Target, a restriction endonuclease from Pseudomonadota, possibly one domain of it: MLNQSKKSKRQKTKDNVKEIQNEIRKSLVDRESLQQQLYSLLPFVGTQQGGYDFEKWFYEALDYSDIQSRTPYKVDGRQIDGSLTIDGTTYLVELKFTKNQTGSEVIDSFKAKIDKMADNTMGIFVSMSGYSSQAIKEASGRRTTLLLLESSHLFTFLQGIESLKDIIRRSRRHVS
Starting binder, a 66-residue minibinder: MEEIEKMVDEAFKFGLSPETRKEVEKVAEEYKKLIEQTDDPLEIKLLKRELFFEIFKLVFKDILSQ

Restriction endonucleases cut DNA. Everything said here about structure or binding was computed: the poses came from a structure prediction model, and the effect of each swap was read from how that model scored the interface. Nothing was measured, and whether any of these designs really binds is unknown.

The starting binder was modelled against a mostly helical face of the target. One target helix supplied R31, Q35, L38, Y39 and L42, with P43 just past its end. A second supplied F155, L158 and Q159, while K99 and M128 sat in loops at the edge. The middle of the site was greasy and aromatic, and its rim was polar or charged.

Most of the binder's contacts came from its helix 3. F56 sat against the target's L38, Y39, L42 and F155, with F52, F53, V59, F60, I63 and L64 spread around it. From helix 1, F14 reached Y39 and P43. R49 was an oddity, a positive charge close to the target's R31.

Each round applied one or two swaps to the template, meaning the best design so far. A swap was carried forward only if the result was predicted to beat that template.

### Round 1: I63E + L64H

Both swaps fell near the end of helix 3. I63 had rested on the target's L42, and its neighbor L64 on K99. I63E + L64H was likely a severe setback, and the template stayed as it was. In the model, E63 made only slight contact with K99 and none with L42, while H64 kept K99 and gained a hydrogen bond to S129. A probable reason is that a charged side chain replaced an oily one beside a leucine, though the pair was not tested apart.

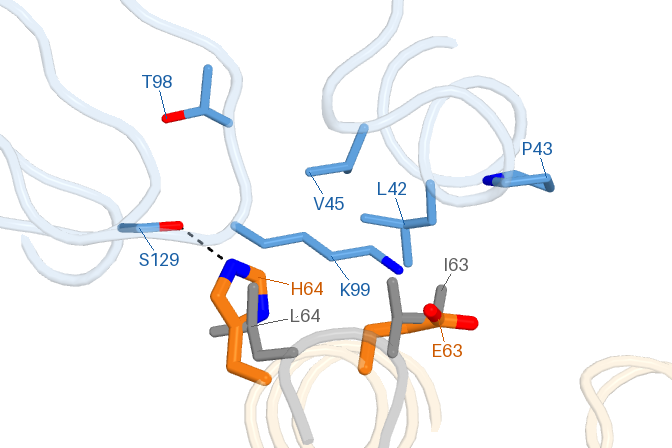
I63E and L64H near the target's L42, K99 and S129, with the old side chains in gray, the new ones in orange and the target's residues in blue. In every panel, a dashed line is a polar contact in that particular model; the text goes by what most predictions agree on, which may be fewer bonds.

### Round 2: F56L

F56 was the central residue of helix 3, touching the target's L38, Y39, L42 and F155. F56L likely disfavored complex formation strongly, so F56 was kept. L56 still met Y39 and F155 but lost L38 and L42, and V59 also let go of L42. F60 picked up S151 and F155. The likely reason is size: leucine is smaller than phenylalanine and has no aromatic ring to set against Y39 and F155.

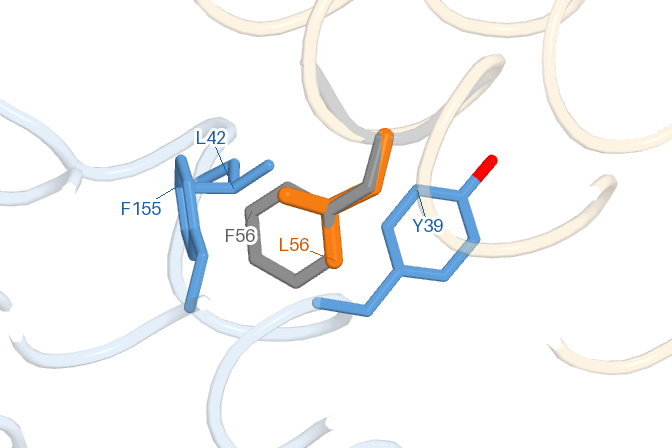
F56L beside the target's Y39, L42 and F155, with the old binder laid onto the new pose.

### Round 3: F14I + F56M

This round paired a helix 1 swap with another at position 56. F14 had covered the target's Y39 and P43, and F56 its usual four residues. For the binder in complex with the target, the F14I + F56M variant was predicted to be an affinity-reducing change. M56 held all four of the old contacts, whereas I14 kept Y39 and lost P43. Both swaps gave up an aromatic ring near Y39, which may be the cost, but the result can't be divided between them.

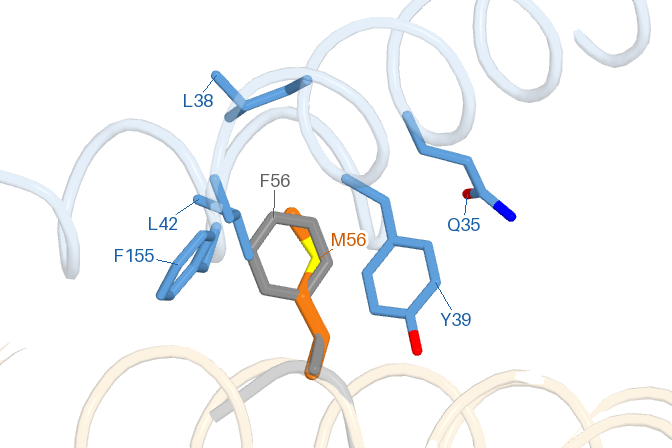
F56M among the target's L38, Y39, L42 and F155.

### Round 4: A11F + F14V

A11, one turn before F14 on helix 1, had made only light contact with the target's Y39. F14 had covered Y39 and P43. According to the prediction, the A11F + F14V variant bound the target far worse than the template. F11 did settle against Y39, but V14 kept only a trace of that contact and lost P43, and V59 came away from Y39 as well. It seems that a ring at position 11 did not make up for the bulk lost at 14.

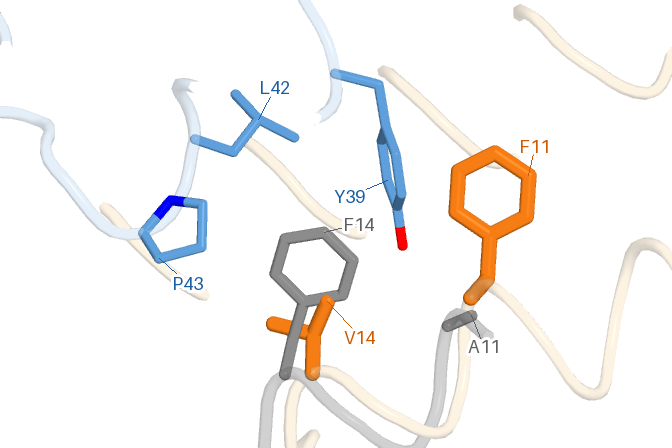
A11F and F14V around the target's Y39, L42 and P43.

### Round 5: F14Y + V59I

F14Y added a hydroxyl to the ring that lay on the target's Y39 and P43. V59I lengthened a helix 3 side chain that touched Y39 and L42. With F14Y + V59I made, the binder was expected to bind the target worse. Yet Y14 kept its old contacts, added L42 and formed a hydrogen bond to the backbone of Y39, and I59 held both of its own. The contacts don't explain the loss.

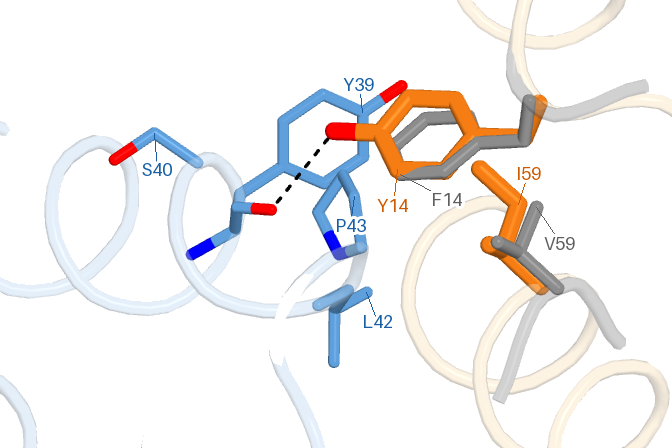
F14Y and V59I near the target's Y39, L42 and P43.

### Round 6: F14L + F52Q

F14 had its place on the target's Y39 and P43, and F52, toward the start of helix 3, lay over Q35 and Y39. The binder bearing F14L + F52Q was predicted to engage the target less tightly than the template did. L14 kept P43 but not Y39, and Q52 made only slight contact with E32 and Q35. Between them, the swaps took two rings away from Y39, a plausible reason for the drop, though neither was isolated.

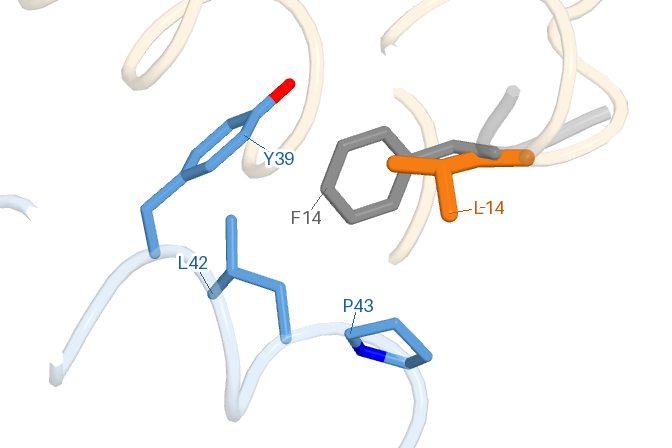
F14L near the target's Y39, L42 and P43.

### Round 7: F52I

Here position 52 changed alone. F52 had covered the target's Q35 and Y39. F52I was likely a severe setback. I52 only grazed Q35 and no longer met Y39, while F60 gained S151 and F155 farther along the helix. The shorter, non-aromatic side chain probably left part of the Q35 and Y39 surface uncovered.

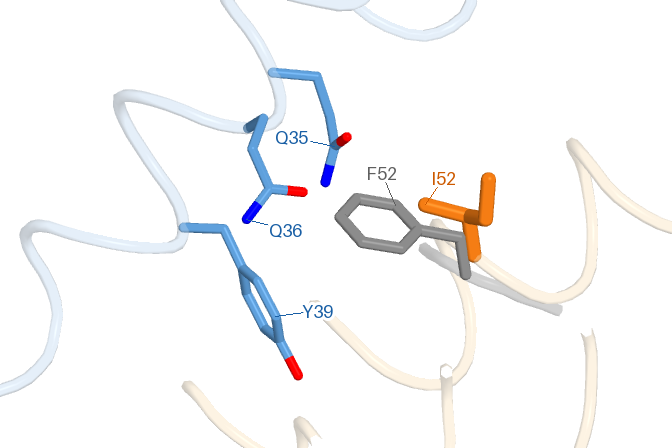
F52I beside the target's Q35, Q36 and Y39.

### Round 8: K57Y

K57 had lain along the target's F155. K57Y placed an aromatic ring there in place of a long, positively charged chain. It likely disfavored complex formation, and K57 stayed. Y57 still touched F155, and F60 gained S151 and F155, so nothing in the contact pattern accounts for the result.

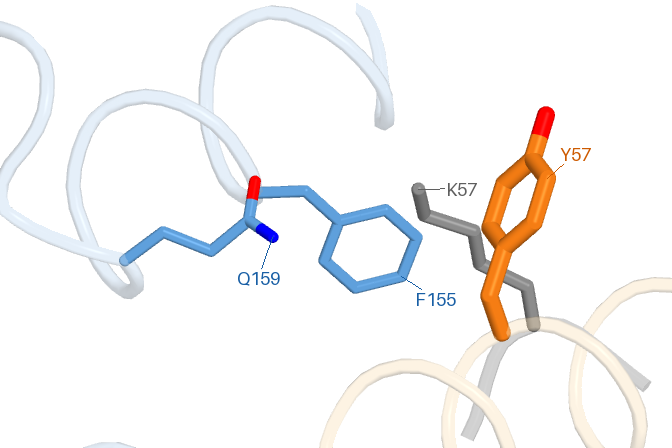
K57Y next to the target's F155 and Q159.

### Round 9: R49F + V59P

R49 was the arginine close to the target's R31, and V59 touched Y39 and L42 from the middle of helix 3. For the binder in complex with the target, R49F + V59P was predicted to be a strongly affinity-reducing change. The model could not place this variant with any confidence, so its new contacts can't be read. Proline generally disrupts a helix when set in its middle, which makes V59P a reasonable suspect, but R49F was never separated from it.

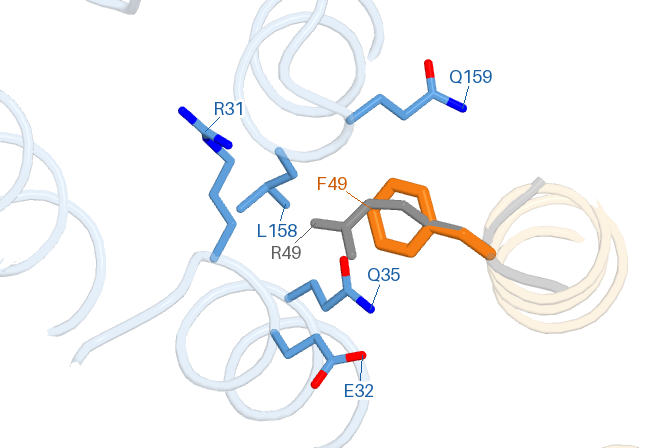
R49F near the target's R31, E32, Q35 and Q159, with the variant laid onto the earlier design's pose.

### Round 10: I63V

I63 had rested on the target's L42, and I63V trimmed it by a single carbon. According to the prediction, the I63V variant bound the target far worse than the template. V63 made only faint contact with L42, V45 and K99. Elsewhere F52 lost Q35 and V59 lost L42, while F14 gained L42, R49 gained E32 and F60 gained F155. The shorter side chain probably filled the space by L42 less well, although so large a drop for so small a change is surprising.

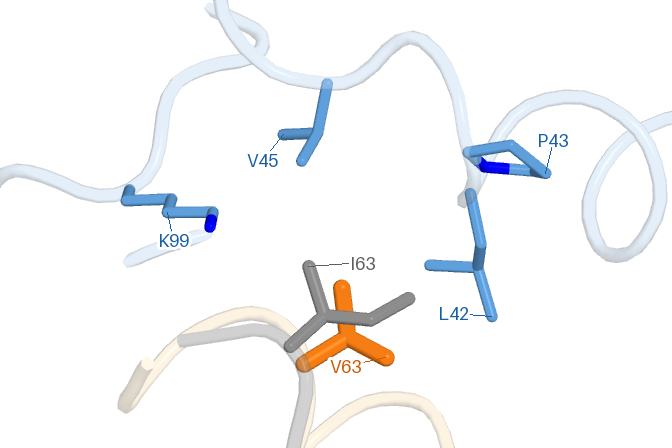
I63V near the target's L42, V45 and K99.

### Round 11: S17N

S17 sat in the loop after helix 1 and had no steady contact with the target. With S17N made, the binder was expected to bind the target about equally well, and the template was left unchanged. N17 found no steady contact either. One polar residue replaced another away from the interface, which fits the flat result.

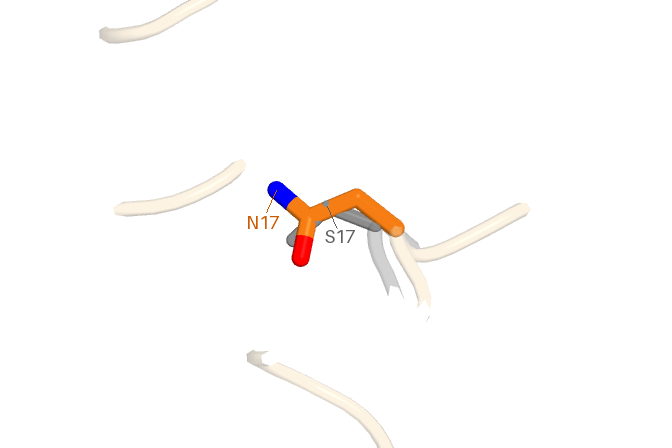
S17N in the loop after helix 1, with no target residue close enough to be drawn.

### Round 12: R49M

R49 still stood near the target's R31, two positive charges close together. R49M removed the binder's charge but kept a long side chain. The binder bearing R49M was predicted to engage the target more tightly than the template did, and M49 was carried forward. M49 now lay against Q159, and F56 also reached M128. Relief from the like-charge pairing is the probable reason, helped by the new contact.

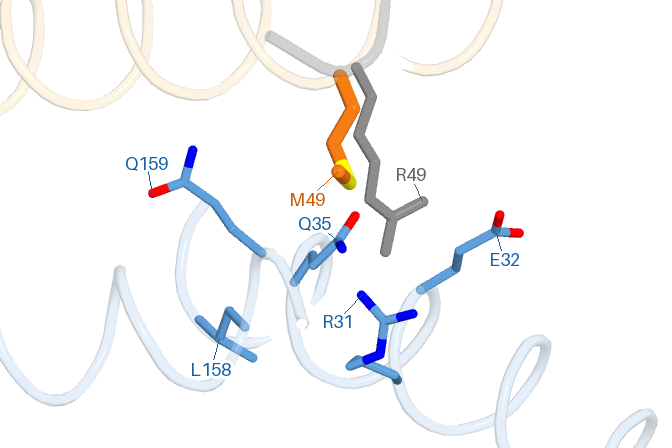
R49M among the target's R31, E32, Q35 and Q159.

### Round 13: F53R + F56R

In the template with M49, F53 touched the target's Q35, F155, L158 and Q159, and F56 touched L38, Y39, L42, M128 and F155. F53R + F56R was likely a severe setback. The binder shifted in its pose. R53 met F155, T156, Q159 and I161, with a hydrogen bond to T156, but R56 kept only Y39 and F155, and F52 lost Y39. Two positive charges had replaced two rings at a largely greasy surface, which probably cost more than the one hydrogen bond returned.

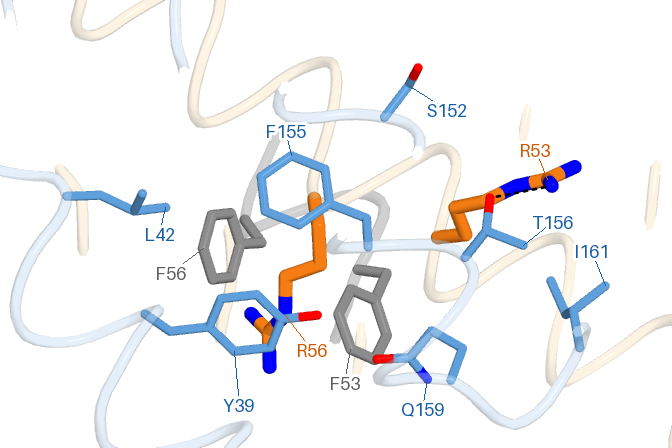
F53R and F56R near the target's Y39, F155, T156, Q159 and I161.

### Round 14: K57F

K57 still lay along the target's F155. K57F offered a ring without tyrosine's hydroxyl. It likely disfavored complex formation, and the lysine remained. F57 made no steady contact with the target, and F56 lost M128. The lost contact with F155 probably contributed.

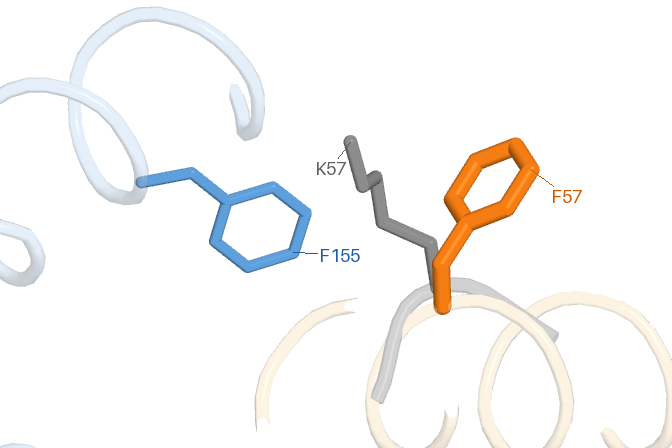
K57F beside the target's F155.

### Round 15: K57Y

The same swap as in round 8 was now tried on the template with M49, where K57 again touched the target's F155. For the binder in complex with the target, K57Y was once more predicted to be an affinity-reducing change. This time Y57 only skimmed F155. The weaker contact may matter here, but it can't be the whole account, since in round 8 the contact had survived and the prediction still fell.

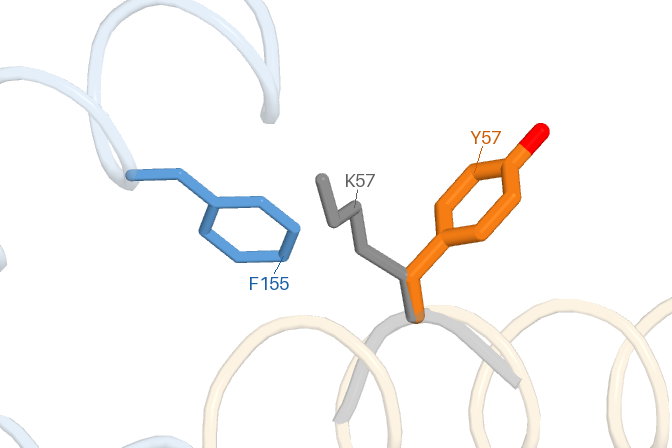
K57Y beside the target's F155, in the template carrying M49.

### Round 16: F52K

In this template F52 covered the target's Q35, Q36 and Y39. F52K exchanged its ring for a long, charged chain. According to the prediction, the F52K variant bound the target about as well as the template, so it was not adopted. The pose shifted. K52 kept Y39 and gained a hydrogen bond to Q36, F14 reached L42, and E54 formed a hydrogen bond to Q159. In exchange, M49 moved from Q159 to E32, F56 lost M128 and V59 lost Y39. Lysine is long and polar enough to suit a glutamine while still reaching Y39, which may be why it held level where isoleucine had not.

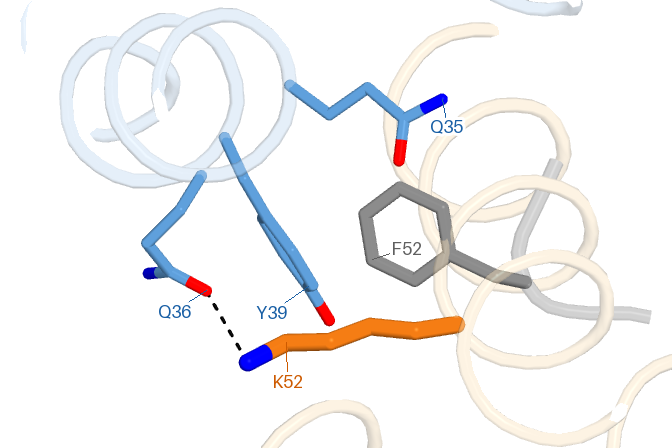
F52K near the target's Q35, Q36 and Y39.

### Round 17: E10R + F53M

E10, on helix 1, had no steady contact with the target. F53 touched Q35, F155, L158 and Q159. With E10R + F53M made, the binder was expected to bind the target better, and both swaps were carried forward. R10 formed a hydrogen bond to Q36 and lay against Y39, while M53 kept all four of F53's contacts. M49 and L46 both reached L28, and F14 reached L42, though M49 lost Q159, F56 lost M128 and V59 lost L42. The new reach of R10 is a likely contributor, but the gain belongs to the pair.

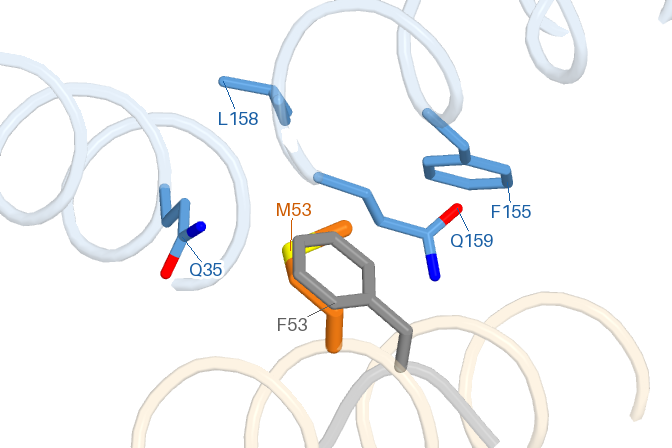
F53M among the target's Q35, F155, L158 and Q159.

### Round 18: L46R + M53I

L46 had just come to rest on the target's L28, and M53 held Q35, F155, L158 and Q159. The binder bearing L46R + M53I was predicted to engage the target about as tightly as the template did, so neither swap was adopted. R46 stayed on L28, and I53 kept all four of its contacts. That retained contact fits the level result, though two opposing effects could also have canceled.

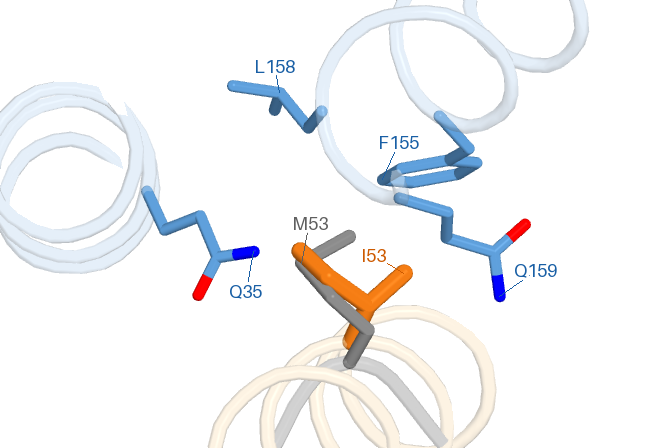
M53I among the target's Q35, F155, L158 and Q159.

### The final design

The best design overall was the template from round 17, which differs from the start by E10R, R49M and F53M. It was predicted to bind far better than the starting binder, in a confidently modelled pose.

Final binder: MEEIEKMVDRAFKFGLSPETRKEVEKVAEEYKKLIEQTDDPLEIKLLKMELFMEIFKLVFKDILSQ

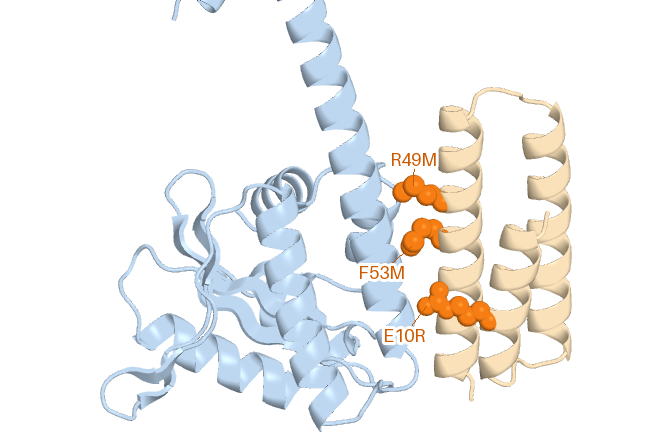
The whole final complex, with the target in pale blue, the binder in pale orange and the side chains that differ from the start as orange spheres.

### What this target wants from a binder

The predictions favor a broad, oily helix laid over the target's Y39, L42 and F155. Position 56 is its center and calls for phenylalanine: leucine alone fell far behind, and methionine and arginine did no better in their pairs. Position 63 wants isoleucine against L42, since even valine was predicted to cost a great deal. Position 14 also appears to want phenylalanine on Y39 and P43. Isoleucine, valine, tyrosine and leucine all came out behind there, but always alongside a second swap.

Position 53 is more forgiving. Methionine and isoleucine both kept its contacts, while arginine appeared only in a failing pair. Position 52 should cover Q35 and Y39. Phenylalanine did so, isoleucine did not, and lysine held level in the later template by bonding to Q36.

At the rim, charge deserves the most thought. Near the target's R31, the predictions favor an uncharged, flexible methionine at position 49 over arginine. At position 10, arginine can reach Q36 and Y39, though its share of the gain is unproven. Position 57 is best left as lysine, because tyrosine and phenylalanine both lost ground on F155.

The things to avoid are charge in the greasy center, trimmed side chains at 56 and 63, a positive charge beside R31 and, more tentatively, proline within helix 3.